# Tuning a nanobody against a Methanobacterium SMI1/KNR4 protein

The target was an SMI1/KNR4 family protein from Methanobacterium, possibly a single domain of it.

Target sequence: MKESYPDQFMVSYENKKKSYLFNLKWEDTHLVLKELSDDQPDMQENITPTASEWLDFWHRMDEIGIWDWYGEYIMTCSDACMEGDEWEIHILYGDVRIESYGANSYPSTFREFVKSLEELTGVVIEFIQED

The binder was a 121-residue nanobody, numbered here straight along the chain rather than by an antibody scheme.

Starting sequence: QVQLVESGGGLVQAGDSLRLSCAASGLTISTYVMGWFRQAPGREREFVASISWAGRIEYGTDSVKGRFAISRDNAKNTMYLQMNSLKPEDTAVYYCAANDEWGFDREYDYWGQGTQVTVSS

This is the structural model for those sequences.
């Protein structure tokens, strides 16, 4: 039972060009999703993935090698960095953990991670890696 | 109830080092953006450094960058500020603060009482 749920789970993604912010946090028994956008009212939703959905998610995290991602993925640039995206991840699940963040740069499996989040939560994340 | 308690301040000479600590209770620092601020007499409170729940570090000005280092020990629920090559202009009350990024504002929600750092020339 406890092996299916994370101990700590936080994901943040901000696309400054689109004024889009996505936050996902595990609060004891459910995920709290918050989305901010200039064009729409702020949105907050509680999401309760099943134990099976969590176990599928962890299997995908192992497959993409998330636990071996670097702690930092930064592309230093003048204007693009100011208008690009930023992301932060903090996950503690049993004896594995990851703390990682980036700006305009990503691990090679980042798209698979985002897709896994969409499957876990049932919501579409407005992630744009292309320039 | 949330409590942030700074310690490690004192009177030192220019060029010395100090390490400030911020012990937290009632919140888990690894899930907050934790920050250091300082306020000299007659001046506005100024941002010194922060560390996010993902470990992202930011510093407030070029004058502290390279001399100060923020860090945390999640097991002890404590944040630190290592201050090297101290200058008289670093004299201030130093505050730790916590920001819950899950709110729609970016304001720090919790503040400590502060610890005095005095650097004599």
């Amino acid at each position: 039972m406890k092996e299916s749920y994370p101990d700590q789970f936080m994901v943040s993604y901000e696309n400054k060009k689109k004024s889009y912010l996505f936050n996902l946090k595990w609060e004891d028994t459910h995920l709290v999703l918050k989305e901010l956008s200039d064009d729409q009212p702020d949105m907050q939703e509680n999401i309760t993935p099943t134990a099976s959905e969590w176990l599928d998610f962890w299997h995908r995290m192992d497959e993409i090698g998330i636990w071996d991602w670097y702690g930092e993925y930064i592309m230093t640039c003048s204007d693009a960095c100011m208008e690009g995206d930023e992301w932060e991840i903090h996950i503690l699940y049993g004896d594995v953990r990851i703390e990682s963040y980036g700006a305009n740069s990503y691990p090679s499996t980042f798209r698979e991670f985002v897709k896994s989040l969409e499957e876990l939560t049932g919501v579409v994340i407005e992630f744009i890696q292309e320039d | 109830q949330v409590q942030l308690v700074e310690s490690g301040g004192g009177l030192v000479q220019a060029g010395d080092s100090l390490r400030l600590s911020c012990a937290a209770s009632g919140l888990t620092i690894s899930t907050y953006v934790m920050g250091w601020f300082r306020q000299a007499p007659g001046r506005e409170r100024e941002f010194v450094a922060s560390i996010s729940w993902a470990g992202r570090i930011e510093y407030g000005t070029d004058s502290v960058k390279g001399r100060f280092a923020i860090s945390r020990d999640n097991a002890k629920n404590t944040m630190y500020l290592q201050m090297n090559s101290l200058k008289p202009e670093d004299t201030a009350v130093y505050y730790c603060a916590a920001n819950d990024e899950w709110g729609f504002d970016r304001e720090y929600d919790y503040w400590g009482q502060g610890t005095q750092v005095t650097v004599s020339s």

The site lay mostly on β-strands, where the target's Met10, Leu21, Leu36 and Tyr101 offered nonpolar surface among polar and charged neighbours, including Glu86, Glu88 and Glu99. Nothing here was made or assayed: structures and outcomes alike were computed.

At the start, the binder's CDR1 met the target's Gln8 and Met10, while its CDR2 lay against the stretches around Met10 and Glu88. Framework Arg72 paired with the target's Glu99, and CDR3 reached Met10, Asn23 to Lys25, and Leu36. Each mutant was built on the best design so far, the parent sequence, and compared with it.

## S52D and F104I

With S52D and F104I, predicted affinity was lower than for the parent sequence. In CDR2, Ser52 had hydrogen-bonded to the target's Glu88, and in CDR3, Phe104 had rested against the target's Leu36. The mutant could not be placed reliably, so its contacts were unknown. Aspartate would trade a hydrogen-bond donor for a negative charge beside a glutamate, a plausible liability, although isoleucine may also have contributed.

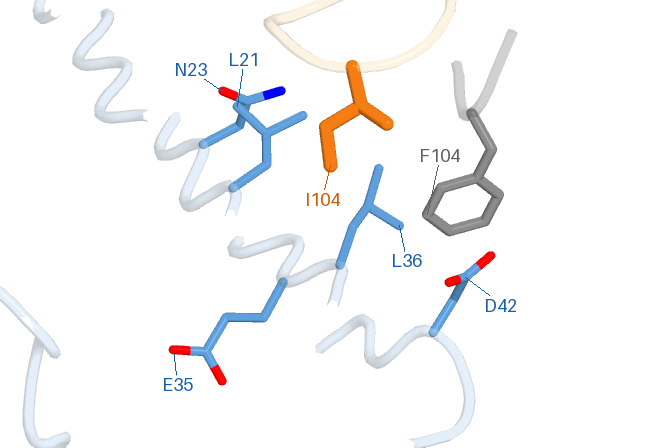
F104I overlaid on the earlier pose near the target's Leu21 and Leu36, with the old side chain gray, the new one orange and target residues blue. Dashes in these pictures mark polar contacts in a single prediction; only those that persist from model to model count as bonds in the text.

## A54G and R56Y

Adding A54G and R56Y to CDR2 made the modelled complex less stable. Ala54 had touched the target's Glu88, while Arg56 had formed a salt bridge with Glu86 and leaned on Tyr101. No convincing pose emerged. Glycine removes a methyl group and tyrosine cannot supply arginine's charge, so either swap could have been responsible.

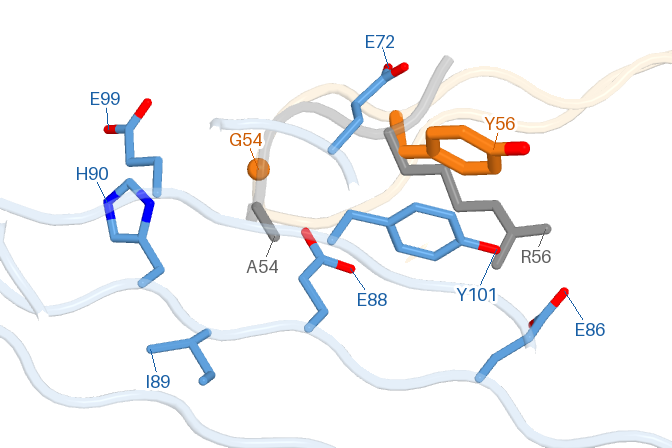
R56Y and A54G, shown with the target's Glu86, Glu88 and Tyr101.

## W53R, A54K and G103K

The combination of W53R, A54K and G103K brought a predicted loss in affinity, with no dependable binding geometry. Trp53 had covered the target's Met10 to Ser12 and Glu88 to His90, making a backbone hydrogen bond with His90. Ala54 had adjoined Glu88, and CDR3's Gly103 had lacked a lasting partner. Positive charge might seem suited to this acidic neighbourhood, but I suspect it could not make up for losing a broad aromatic face.

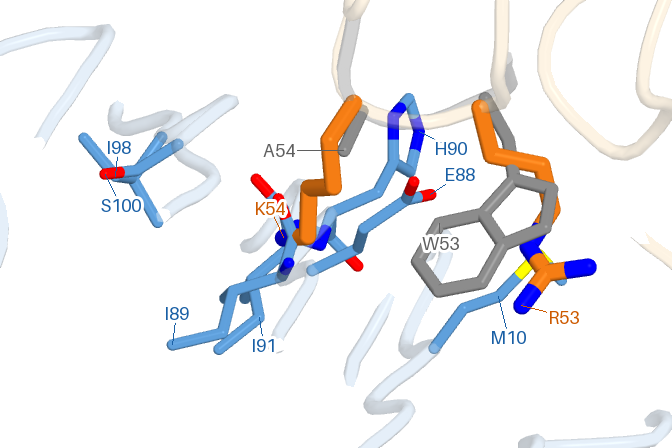
W53R and A54K overlaid on the earlier pose, near the target's Met10, Glu88 and His90.

## S52N, F104Y and R106K

Computed affinity fell with S52N, F104Y and R106K, and the mutant's position on the target was uncertain. These fairly conservative swaps altered the binder's hydrogen-bond donor to Glu88, added a hydroxyl to the ring beside the target's Leu36, and replaced a CDR3 arginine that had made no consistent contact. Asparagine may have been too long or the hydroxyl poorly accommodated, but the effects could not be separated.

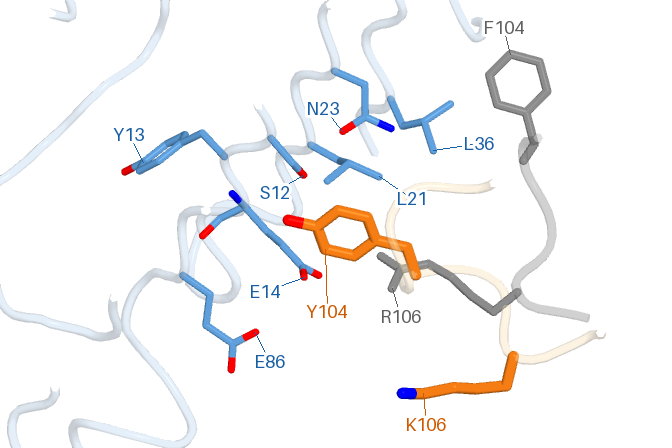
F104Y and R106K overlaid on the earlier pose, with the target's Glu14, Leu21 and Leu36.

## A54L, G55M and R106K

Given A54L, G55M and R106K, the binder was expected to form a less stable complex. Ala54 had sat against the target's Glu88, Gly55 had only grazed Tyr101, and Arg106 had held no regular contact. The model offered no trustworthy pose. Leucine and methionine may have crowded the CDR2 turn, and glycine can adopt backbone angles that other residues resist.

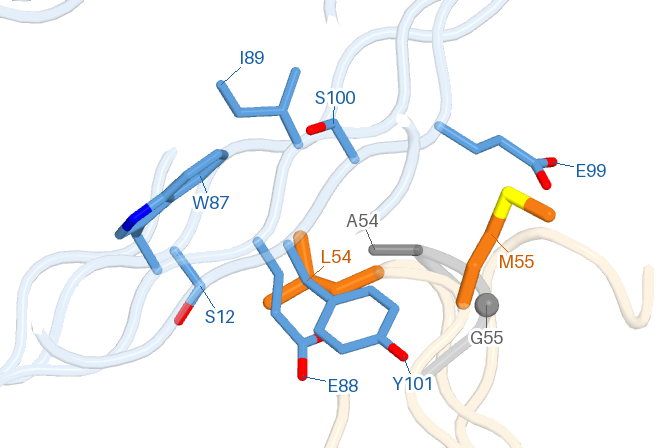
A54L and G55M overlaid on the earlier pose, beside the target's Glu88 and Tyr101.

## A54K and G55K

The A54K and G55K mutant lost predicted affinity and likewise had no well-defined placement. Lysines replacing the small residues beside the target's Glu88 and Tyr101 might in principle have reached nearby carboxylates. Taken with the previous mutant, the result suggested that this turn needed compact residues more than extra charge or hydrophobic bulk.

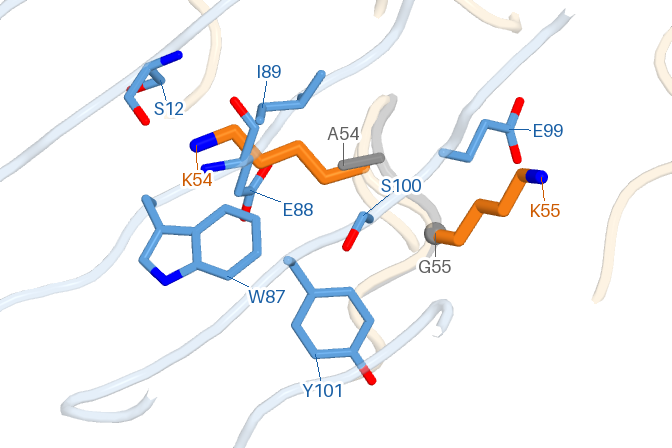
A54K and G55K overlaid on the earlier pose, near the target's Glu88, Glu99 and Tyr101.

## S30G, E101N and G103N

With S30G, E101N and G103N, predicted affinity was higher, and this mutant became the parent sequence. In CDR1, Ser30's hydrogen bond to the target's Gln8 gave way to a backbone bond from Gly30 to His90. In CDR3, Glu101 had lacked a steady partner, whereas Asn101 made a backbone hydrogen bond with the target's Asn23. Asn103, like the glycine before it, held no lasting contact.

Elsewhere, the binder's Asn74 gained a hydrogen bond to Glu99, and its Trp102 reached Val32. Removing an unpaired negative charge near an acidic target may have helped, but no single swap could be credited.

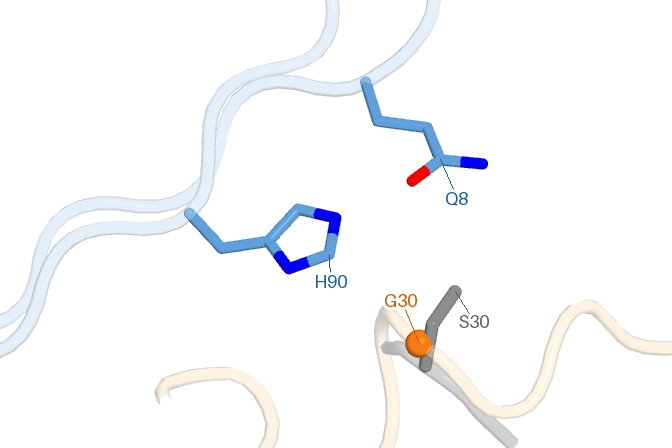
S30G, shown with the target's Gln8 and His90.

## G30F

G30F alone destabilized the modelled complex. Gly30 had approached closely enough for a backbone hydrogen bond with the target's His90, while the phenylalanine mutant could not be positioned with confidence. Since both serine and glycine had been accommodated, there was probably too little room for a ring.

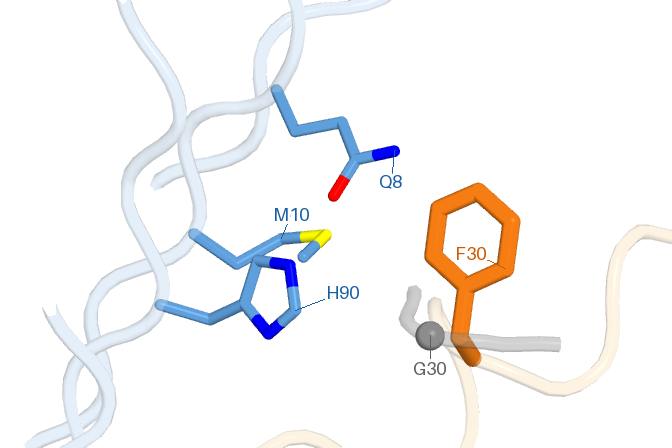
G30F, shown with the target's Gln8, Met10 and His90.

## T31N, S52D and A54G

Together, T31N, S52D and A54G gave a computed loss in affinity, and the binder shifted on the target. Thr31 in CDR1 had lain against Gln8 and Met10; Asn31 instead touched Lys25 and hydrogen-bonded with it and with Trp26's backbone. Asp52 lost serine's bond to Glu88. Gly54 gave up alanine's contacts with Glu88 and Tyr101, merely brushing Glu99.

The binder's Gly30 and Tyr32 found new partners in Gln8 and Glu27, respectively, but Gly30 and Trp53 lost their backbone bonds to His90, and Trp53 left Ser12. The new CDR1 contacts apparently did not compensate for loosening CDR2.

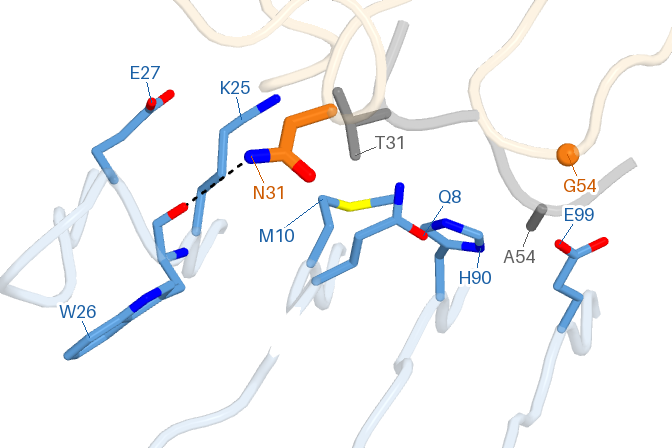
T31N and A54G, with the target's Gln8, Met10, Lys25, Trp26 and Glu99.

## W53F

Predicted affinity was far higher with W53F, which was carried forward. Phenylalanine kept tryptophan's contacts with the target's Met10, Ser12, Glu88, Ile89 and His90, including the backbone hydrogen bond, and dropped only Val11. Meanwhile, the binder's Asn103 gained a hydrogen bond to Lys34, and its Phe104 reached Glu35. The smaller ring may have let the nanobody seat more comfortably, although the contacts alone did not explain so large a gain.

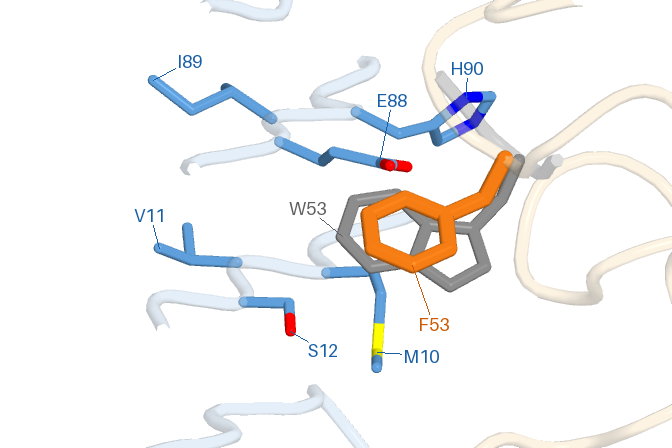
W53F among the target's Met10, Val11, Ser12, Glu88, Ile89 and His90.

## N101P

After N101P, the complex was expected to be about as stable as before, and the parent sequence was retained. Proline preserved the backbone hydrogen bond with the target's Asn23 and added contact with Met10. However, the binder's Asn103 lost Lys34 and its Phe104 lost Glu35. These changes may have cancelled, and the asparagine side chain seemed dispensable at this stage.

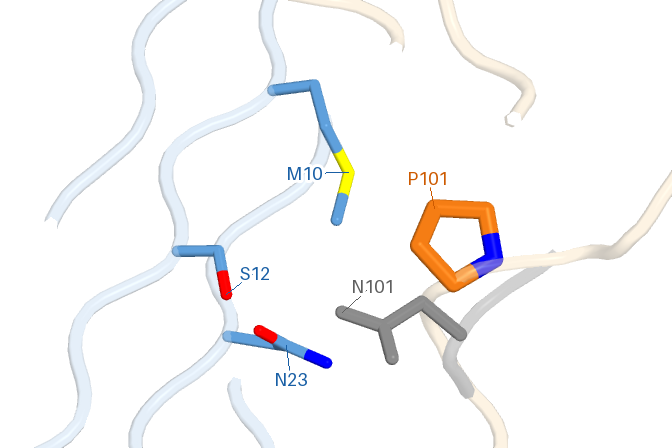
N101P, shown with the target's Met10, Ser12 and Asn23.

## T31E

T31E produced a predicted gain in affinity and joined the parent sequence. Glutamate kept threonine's contacts with the target's Gln8 and Met10 and added a hydrogen bond to Gln8, plausibly because its longer side chain could bring an acceptor within reach of the amide.

CDR3 adjusted too. The binder's Asn101 exchanged its backbone bond with Asn23 for a hydrogen bond to Lys34, its Asn103 bonded to Ser12, and its Trp102 settled against Met10 while leaving Val32 and Lys34.

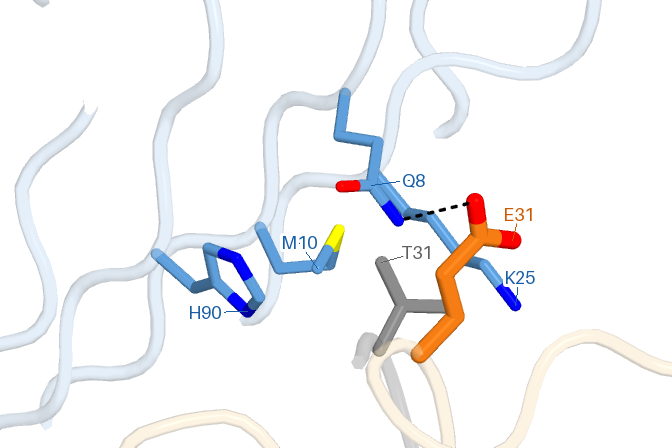
T31E, shown with the target's Gln8, Met10, Lys25 and His90.

## G30S, E31K and A54V

With G30S, E31K and A54V, computed affinity was far lower, and no credible pose remained. Gly30 had bonded to the target's His90, Glu31 to Gln8, and Ala54 had fitted against Glu88 and Tyr101. Lysine reversed the charge at position 31, not far from the target's Lys25, while valine put a branched side chain into the CDR2 turn. Both were reasonable suspects, though neither was isolated.

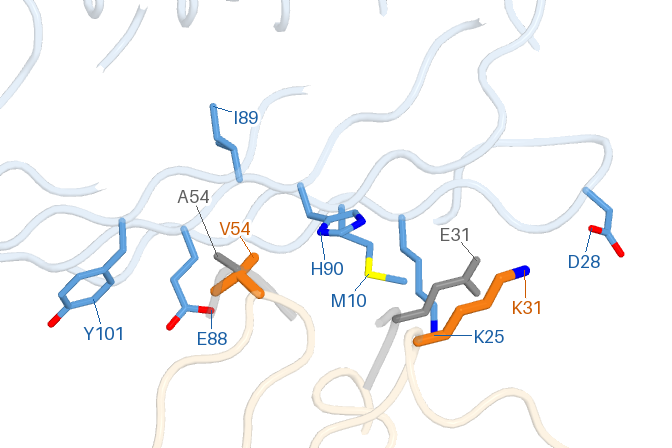
A54V and E31K, with the target's Met10, Lys25, Glu88 and Tyr101.

## G30S and F104V

The binder carrying G30S and F104V formed a more stable modelled complex and became the parent sequence. Ser30 exchanged glycine's backbone bond with the target's His90 for the original hydrogen bond to Gln8. Val104 kept phenylalanine's contacts with Leu21 and Leu36 but released Lys34 and Glu35.

The binder's Glu31 now formed a salt bridge with Lys25, and its Asn103 hydrogen-bonded to Glu14. Valine may have served the leucines adequately while letting neighbouring residues approach, but the gain belonged to the pair of swaps. It also made serine an unlikely sole cause of the previous loss.

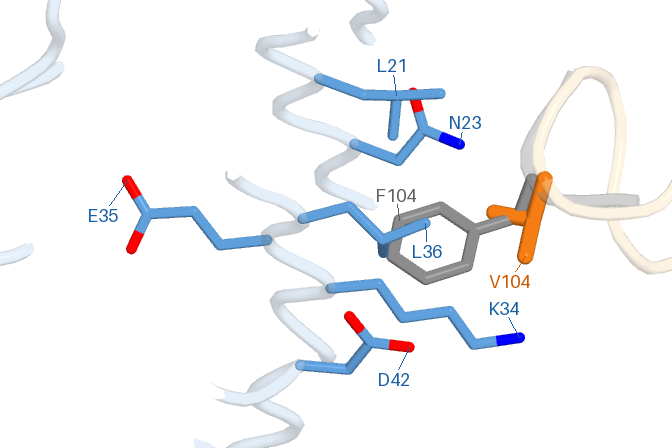
F104V, shown with the target's Leu21, Lys34, Glu35 and Leu36.

## F53W

Restoring tryptophan through F53W caused a large loss in predicted affinity. Phe53 had lain against the target's Met10, Ser12, Glu88 and Ile89, with a backbone hydrogen bond to His90; the mutant had no reliable pose. Tryptophan had been accommodated earlier, so the adjusted interface may have left it less room. In both backgrounds, the predictions strongly preferred phenylalanine.

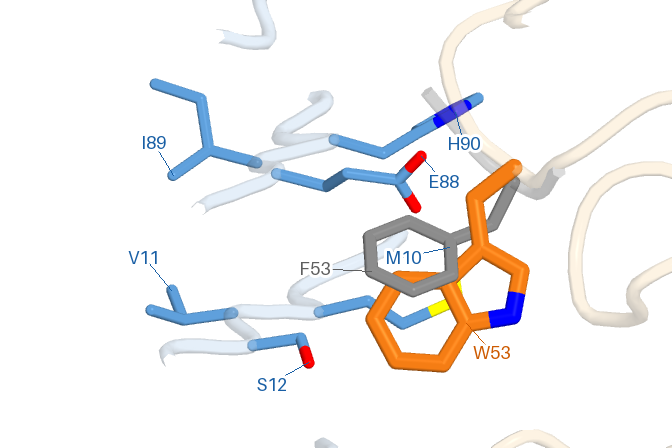
F53W among the target's Met10, Ser12, Glu88, Ile89 and His90.

## T31E, W53F, E101N, G103N and F104V together

The best design carried these five swaps, with position 30 back at serine. It had a confidently modelled interface and far higher predicted affinity than the starting nanobody.

Final sequence: QVQLVESGGGLVQAGDSLRLSCAASGLTISEYVMGWFRQAPGREREFVASISFAGRIEYGTDSVKGRFAISRDNAKNTMYLQMNSLKPEDTAVYYCAANDNWNVDREYDYWGQGTQVTVSS

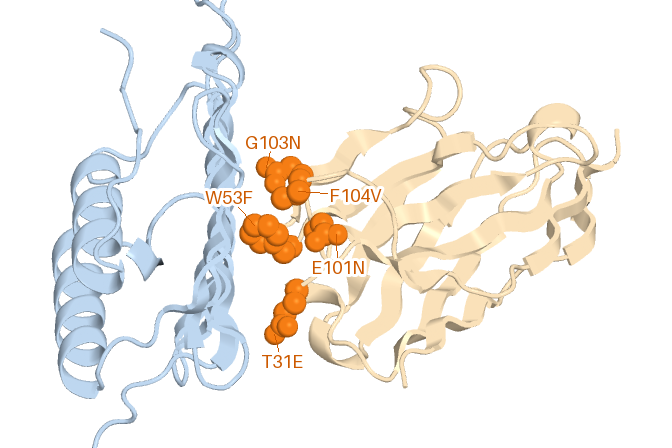
The whole final complex, with the target pale blue, the binder pale orange and side chains that differ from the start as orange spheres.

## What this target wants from a binder

The predictions favored phenylalanine at binder position 53, bridging the target's Met10 and Glu88 stretches. Around it, they retained Ser52 as a donor to Glu88, compact Ala54 and Gly55, and arginines at 56 and 72 opposite Glu86 and Glu99. In CDR1, they favored a small residue at 30 and glutamate at 31, facing Gln8 and Lys25.

In CDR3, the preferred model placed Trp102 over Met10 and hydrophobic Val104 against Leu21 and Leu36. Polar residues completed the fit: Asp100 paired with the target's Lys25, Asn101 bonded to Lys34, and Asn103 to Ser12, Glu14 and Asn23. Arg106 paired with Glu14, though it sat near the like-charged Lys16.

The clearest things to avoid were phenylalanine at 30 and tryptophan at 53, each tested alone. More tentatively, because they came only in combinations, the predictions disfavored lysine at 31, aspartate or asparagine at 52, glycine at 54, added bulk at 54 and 55, and giving up Arg56.